A phenylalanine on a helix sits beside a strand rich in isoleucine, and together with the leucines at the end of the chain they form the site considered here on shikimate kinase from Eubacteriales.

Target sequence: MNNIILIGFSQSGKTTVGKLLAEKTQQSFIELEEELELEHQKSIGELIAEIGMEKFRAIEKAAIEKLMSRKNKVVAVRSNTIVDEETAEILPRIGTVVYLQTDREELRRRLEQDKVLNPAKAESFDEDEFCQQIAKKEPLFFQISGIIIQTAGKTPEDIVNEILLLL

The binder is a nanobody, starting from this sequence: QVKLQESGGGLVQPGESLTLSCAVSVRTYSFKGLGWYRQAPGKQREMVASIDYLGTTDYLDSVKGRFTVSRDNTKNTVKLQMNSLKPEDTAIYYCNARNLLWGKPVDYWGQGTQVTVSS

Predicted structure:
């Protein structure tokens, strides 16, 4: 049972790193959000709008718990899934948790670039709220992670090699 | 391979100071915890000082106020400043780095550096 769980905030590179890591370790890559969207034939946003946050969190938690019976997976888990200590404490039981920690200034820079490339998103994005969410959740990410990788200034290949060194 | 290499040990007189340094082959940010342990002849290895990813430090009671652990992430080093040294501080000092795999500790150790405080 060699599951690797990647956590990190938006723009931390979980998907790119996860796919490359799975390739190098001969594991299967799972993006939990995409599996849920395929199962329900809806985006996460649409699903929450239809059934409400409480029922969505129950579905999400059940999907995480099902990972306990799976093996040889690299799993990307989005930051919004990790909303409380109860949900977060499941992840270390599934596998080794790797926190892809990106410097807050680098995350800001990447988000500003995204606003320029996608102007329609700029109106709905609240940078102060994003930074507050990082400050609120990062202690929990530190608590549940077994490996912490600084991503700033590194290629996806650099990050994967560093993870492999520490496993 | 993760490698830790200590330096700065030696022979000193009581009341003098030493600075131990540990070069870490992987960035110090990659570990949940870094620290220093020591082992005197015939005794178990004991934690002397630790610094976690958030910068929170912890110390063995007998060295509190005399020893200071710090890290320099630009140089990938962990240091132990040891002031007011006493004969009972005589030991081999080991650099330690720690992560958790499946929630279990995995420790990386240096070779150790001898600190001797003359009696």
């Amino acid at each position: 049972m060699n599951n690797i769980i990647l956590i990190g905030f938006s723009q931390s590179g979980k998907t790119t790193v996860g796919k490359l890591l799975a390739e190098k370790t001969q594991q299967s890559f799972i993006e939990l959000e995409e599996e849920l969207e395929l199962e329900h034939q809806k985006s996460i946003g649409e699903l929450i709008a239809e059934i409400g946050m409480e029922k969505f969190r129950a579905i999400e938690k059940a999907a995480i718990e099902k990972l306990m019976s799976r093996k040889n997976k690299v799993v990307a888990v989005r930051s919004n899934t990790i909303v409380d200590e109860e949900t977060a404490e499941i992840l270390p039981r599934i596998g080794t948790v790797v926190y892809l920690q990106t410097d807050r200034e680098e995350l800001r820079r990447r988000l500003e670039q995204d606003k320029v490339l996608n102007p329609a998103k700029a109106e709905s994005f609240d940078e102060d709220e994003f930074c507050q969410q990082i400050a609120k959740k990062e202690p929990l990410f530190f608590q549940i992670s077994g490996i912490i990788i600084q991503t700033a200034g590194k290629t996806p290949e650099d990050i994967v090699n560093e993870i492999l060194l520490l496993l | 391979q993760v490698k830790l290499q200590e330096s700065g040990g030696g022979l000193v007189q009581p009341g003098e100071s030493l600075t131990l340094s540990c070069a870490v082959s992987v960035r110090t940010y990659s570990f949940k915890g870094l620290g220093w342990y020591r082992q005197a002849p015939g005794k178990q290895r004991e934690m002397v000082a630790s610094i976690d990813y958030l910068g929170t430090t912890d110390y063995l009671d007998s060295v509190k106020g005399r020893f200071t652990v710090s890290r320099d992430n630009t140089k990938n080093t962990v240091k132990l400043q040891m002031n007011s040294l006493k004969p009972e501080d005589t030991a081999i000092y080991y650099c330690n780095a720690r992560n958790l795999l499946w929630g279990k500790p995995v420790d990386y150790w240096g070779q150790g550096t001898q600190v001797t405080v003359s009696s």

All structures and effects here are computed predictions, and none has been confirmed by experiment. Numbering runs sequentially along each chain rather than following an antibody scheme.

At the start, the binder's CDR2 loop covers that phenylalanine, Phe142. CDR1 reaches the target's Gln150, Leu165 and Leu166, while CDR3 lies along Gly146 and Ile147 and extends to Gly95.

Trial 1. What happens when the binder's CDR3 takes the mutation Leu100 to Tyr?

Result: The mutation is predicted to improve binding and gives the new running best. Tyr100 keeps the backbone hydrogen bond to target Gly146 but no longer packs against it, while neighbouring Leu101 gains contact with target Thr96. The benefit may be indirect, since the ring finds no partner.

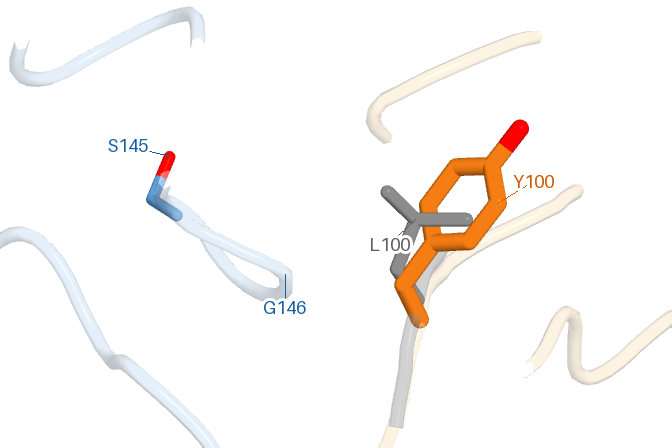
Leu100 to Tyr beside target Ser145 and Gly146, with the old side chain gray, the new one orange and target residues blue. The close-ups each come from a single predicted structure, whose polar contacts are dashed; the description keeps to bonds found in a majority of the models.

Trial 2. How does the binder fare with Arg27 to His, Phe31 to Leu, Leu54 to Ile and Trp102 to Arg?

Result: The set is expected to hurt. Leu31 only grazes target Leu166, and Ile54 leaves Phe142. Arg102 hydrogen-bonds to target Asn2 but gives up Ile94, and binder Asn99 comes away from the strand. The lost packing may outweigh the new hydrogen bonds.

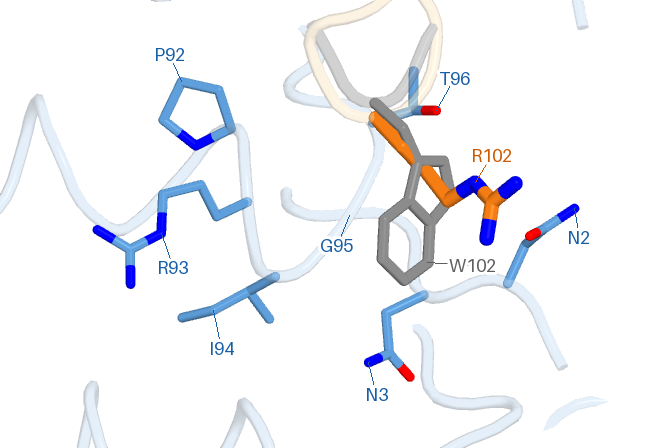
Trp102 to Arg, with target Asn2, Ile94, Gly95 and Thr96.

Trial 3. What about Tyr29 to Gln, Lys32 to Asp, Tyr53 to Trp and Trp102 to Leu, spanning all three binder loops?

Result: These are expected to reduce affinity sharply, and the binder cannot be placed reliably. Lys32 had donated hydrogen bonds to the backbone of target Phe142 and Ser145, which an aspartate side chain cannot do. That is a plausible cause, though the other mutations also alter contact residues.

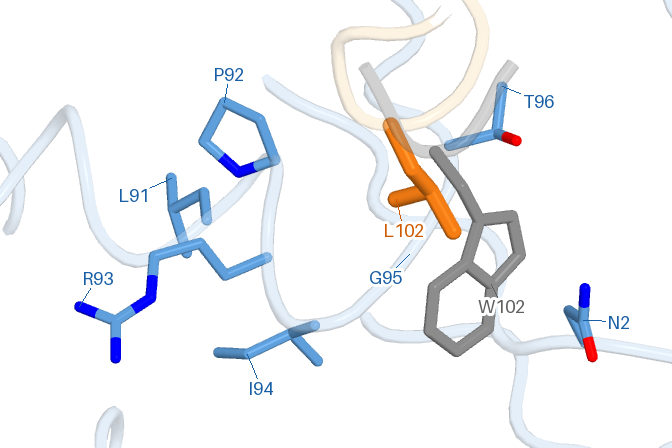
Trp102 to Leu, laid onto the earlier pose near target Asn2, Ile94 and Gly95.

Trial 4. What follows from Tyr29 to His, Leu54 to Val, Asn99 to Ile and Trp102 to Ser in the binder?

Result: This set is expected to enhance affinity greatly and becomes the running best. Where tyrosine only packed against target Gln150, His29 also hydrogen-bonds to it and to Gln101, and binder Ser30 now pairs with the backbone of target Ile148. Ile99 puts a nonpolar side chain against target Ile147 and Leu166, a natural match. Val54 and Ser102 touch less than their predecessors, although Ser102 keeps the backbone bond to target Thr96. No single mutation can be credited.

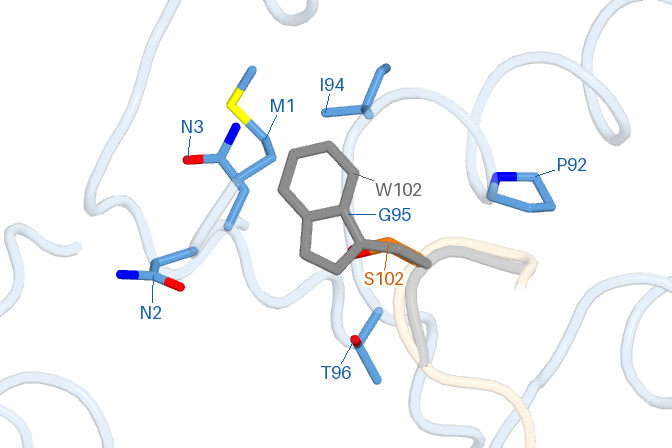
Trp102 to Ser, with target Asn2, Gly95 and Thr96.

Trial 5. What does Tyr53 to Ile do in CDR2?

Result: It is predicted to be neutral and is not kept. Isoleucine rests against target Phe142 and Ile148 as tyrosine does, suggesting that this patch does not require an aromatic partner.

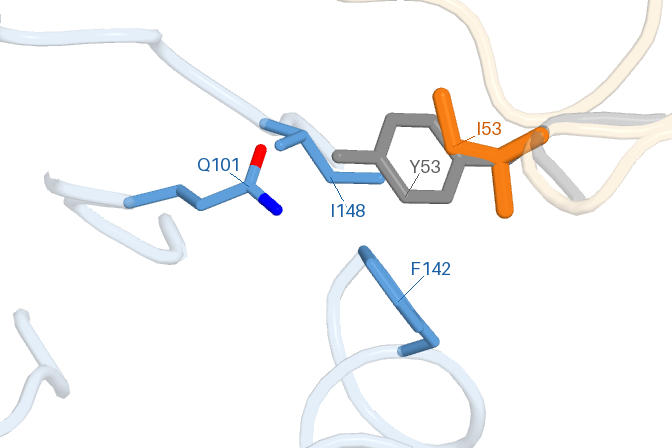
Tyr53 to Ile, with target Gln101, Phe142 and Ile148.

Trial 6. How do Arg27 to Lys in CDR1 and Tyr100 to Phe, Leu101 to Met and Gly103 to Tyr in CDR3 work together?

Result: Little change in affinity is expected, so the running best stands. Met101 packs against target Thr96 and Leu167, and Tyr103 against Pro92 and Arg93. However, the salt bridge that Arg27 makes to target Glu162 in the running best disappears, so gains and losses may cancel.

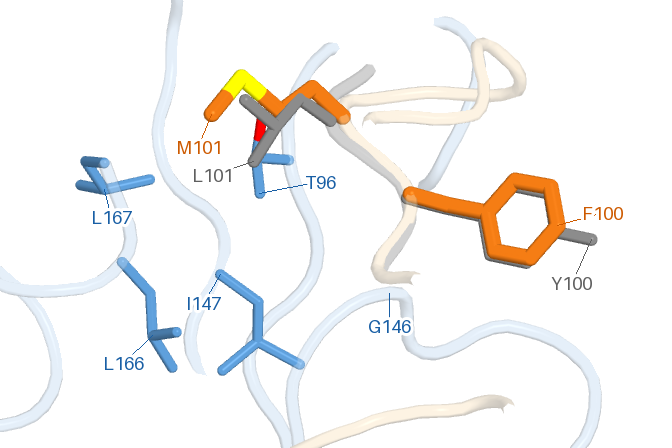
Leu101 to Met and Tyr100 to Phe, with target Thr96, Gly146 and Leu167.

Trial 7. What if the binder takes Arg27 to Ser, Leu101 to Ile, Ser102 to Arg and Tyr108 to Pro?

Result: The combination is predicted to be strongly deleterious. It removes the side chains that bonded to target Glu162 and the Leu166 backbone, and proline may distort the base of CDR3. With no dependable model of the complex, the cause stays uncertain.

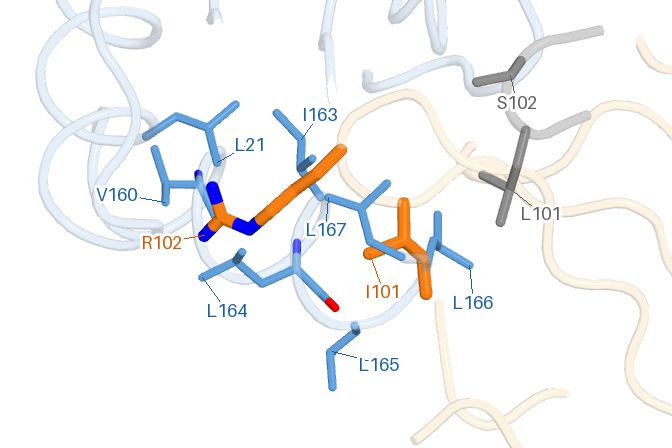
Ser102 to Arg and Leu101 to Ile, laid onto the earlier pose, with target Leu21 and Ile163 through Leu167.

Trial 8. What is the effect of Val26 to Phe in CDR1?

Result: It is predicted to be neutral and is set aside. The larger ring extends contact from target Leu165 to Glu162 and Leu166, but binder His29 loses its hydrogen bond to target Gln101, perhaps offsetting the gain.

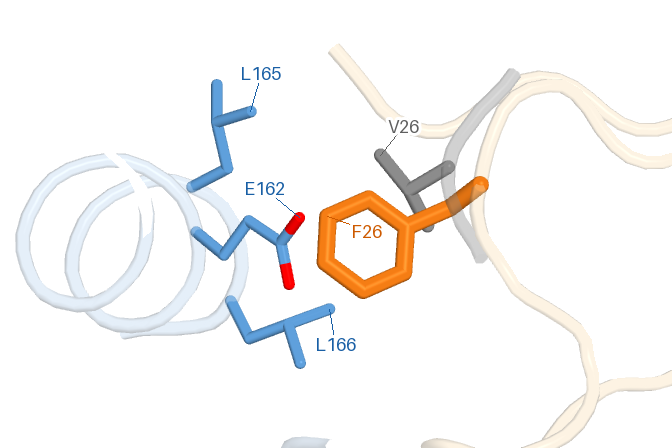
Val26 to Phe, with target Glu162, Leu165 and Leu166.

Trial 9. How does the binder respond to Val26 to Lys, His29 to Tyr, Ser30 to Val and Tyr53 to Met?

Result: These are predicted to impair binding severely. Lys26 leaves target Leu165, and Tyr29 moves to Glu162 and Leu166, abandoning histidine's bonds to Gln101 and Gln150. Val30 keeps the backbone pairing with target Ile148 but lacks the hydroxyl for a second bond. Met53 packs much as before, so the damage probably lies in CDR1.

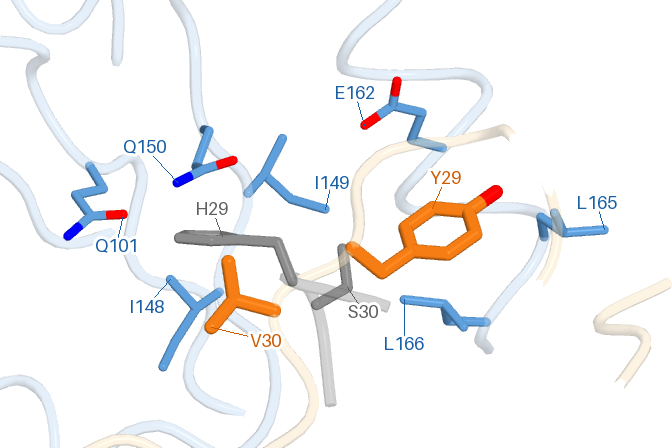
His29 to Tyr and Ser30 to Val, with target Gln101, Ile148, Gln150 and Glu162.

Trial 10. What comes of the binder mutations His29 to Tyr, Val54 to Phe, Tyr100 to Trp and Ser102 to Trp?

Result: They are expected to hurt badly, and no trustworthy binding arrangement emerges. The histidine that bonded to both target glutamines is gone, and four larger side chains may crowd the close backbone approaches to target Gly146 and Thr96.

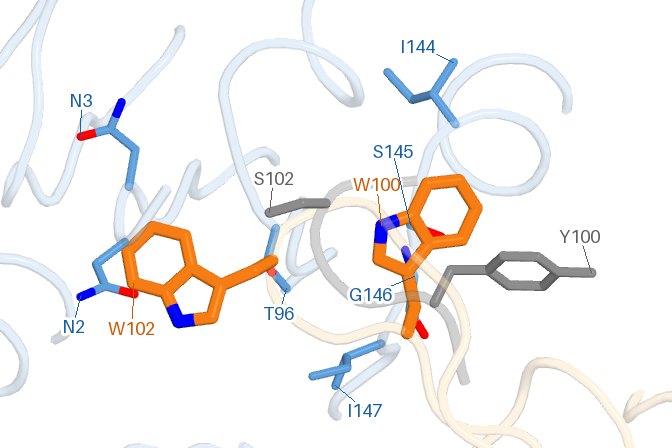
Ser102 to Trp and Tyr100 to Trp, laid onto the earlier pose near target Asn2, Thr96 and Gly146.

Trial 11. What does Tyr53 to Lys do in CDR2?

Result: This single mutation is expected to reduce affinity greatly. Lys53 leaves target Phe142 and Ile148 for the backbone of Leu166, to which binder Tyr108 no longer bonds. The binder appears to shift, probably because a charged group suits the nonpolar patch poorly.

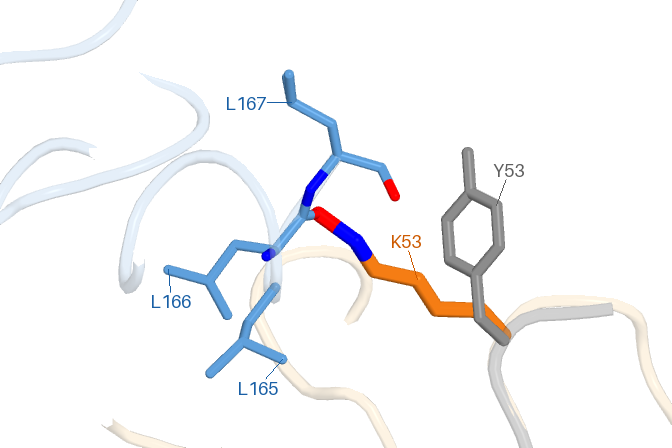
Tyr53 to Lys, with the old binder laid onto the new pose near target Leu165, Leu166 and Leu167.

Trial 12. What about Arg27 to Trp, Val54 to Leu, Tyr100 to His and Gly103 to Tyr in the binder?

Result: The set is predicted to be highly deleterious. Trp27 loses the salt bridge to target Glu162, and neither it nor Leu54 finds a lasting partner. Tyr103 reaches target Glu89 and Pro92, but the backbone pairings of binder position 100 with Gly146 and Ser30 with Ile148 both vanish, suggesting a poorer alignment with the strand.

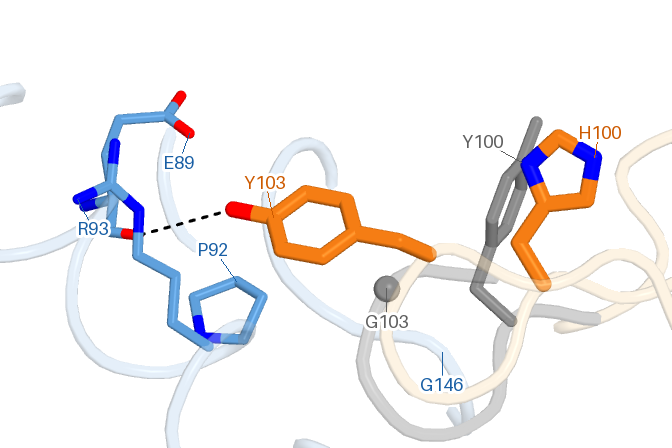
Gly103 to Tyr and Tyr100 to His, with target Glu89, Pro92 and Gly146.

Trial 13. How does Tyr53 to His fare in CDR2?

Result: Predicted binding is about the same, and tyrosine stays. Histidine retains the packing against target Phe142 and Ile148, possibly because its ring, though polar, is usually uncharged.

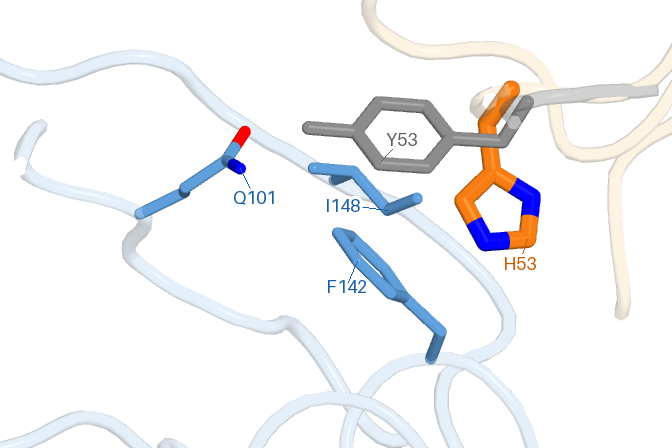
Tyr53 to His, with target Gln101, Phe142 and Ile148.

Trial 14. What changes with Ser102 to Thr in CDR3?

Result: It is expected neither to help nor to hurt, and serine stays. Both residues touch target Gly95 and bond to Thr96 through their backbone. A new backbone bond from binder Gly103 to target Pro92 brings no evident advantage.

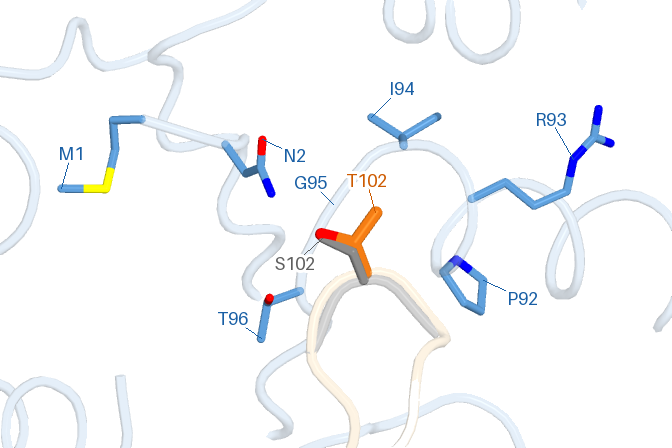
Ser102 to Thr, with target Pro92, Gly95 and Thr96.

Trial 15. What if the binder carries Ser30 to Thr, Lys32 to Trp, Tyr53 to Arg and Ser102 to Ala?

Result: Together they are predicted to impair binding. Thr30 and Ala102 preserve the existing contacts. Trp32 lies against target Gln143 and Ser145 without lysine's hydrogen bonds to the Phe142 and Ser145 backbone. Arg53 takes over those bonds but stops packing against Phe142, which may be a poor exchange.

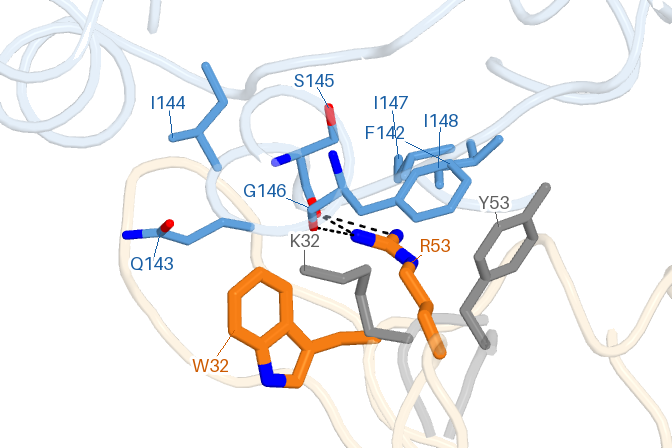
Lys32 to Trp and Tyr53 to Arg, with target Phe142 through Ile148.

Trial 16. What is the effect of Val26 to Phe, Arg27 to Asn and Thr28 to Ile in CDR1, with Tyr108 to Met in CDR3?

Result: The set is predicted to be beneficial and becomes the running best. Phe26 spreads across target Glu162, Leu165 and Leu166. Asn27 removes a positive charge near target Lys154, at the cost of the Glu162 salt bridge. Ile28 and Met108 make no lasting contact, and binder positions 31 and 108 both let go of Leu166. Since Phe26 alone is neutral, relief of charge repulsion may contribute, but the contacts do not fully explain the gain.

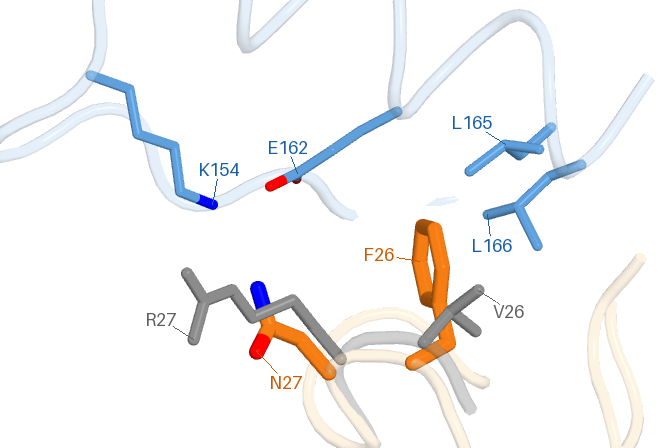
Val26 to Phe and Arg27 to Asn, with target Lys154, Glu162, Leu165 and Leu166.

The best design overall combines trials 1, 4 and 16 and is predicted to bind far better than the start: QVKLQESGGGLVQPGESLTLSCAVSFNIHSFKGLGWYRQAPGKQREMVASIDYVGTTDYLDSVKGRFTVSRDNTKNTVKLQMNSLKPEDTAIYYCNARIYLSGKPVDMWGQGTQVTVSS

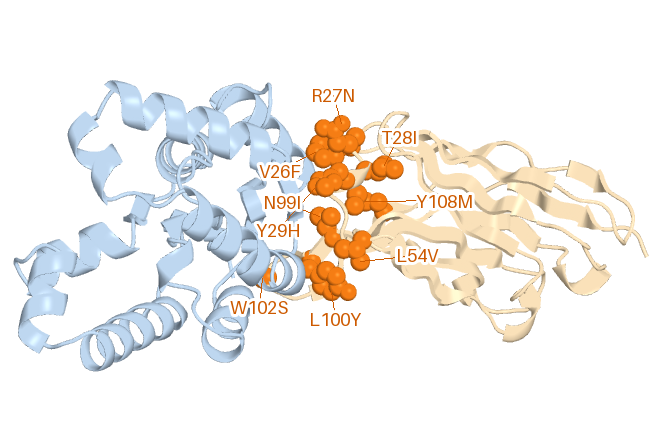
The final complex, with the target pale blue, the binder pale orange and side chains that differ from the start as orange spheres.

For this target, the predictions favor a binder that hydrogen-bonds to exposed backbone: Ser30 to target Ile148, position 100 to Gly146, and Lys32 to Phe142 and Ser145. They also favor histidine at binder position 29, facing target Gln101 and Gln150. A small residue at 102 suffices to keep the backbone bond to target Thr96.

Around these bonds, the preferred designs match nonpolar surfaces, with binder Ile99 against Ile147 and Leu166, Leu101 against Leu167, and valine or phenylalanine at 26 against Leu165. Position 53 accepts tyrosine, isoleucine or histidine over target Phe142 and Ile148.

The clearest thing to avoid is lysine at binder position 53. With less certainty, because the mutations come in groups, the predictions also argue against replacing Lys32, returning position 29 to tyrosine, placing proline at 108, or adding bulk at the expense of backbone pairing.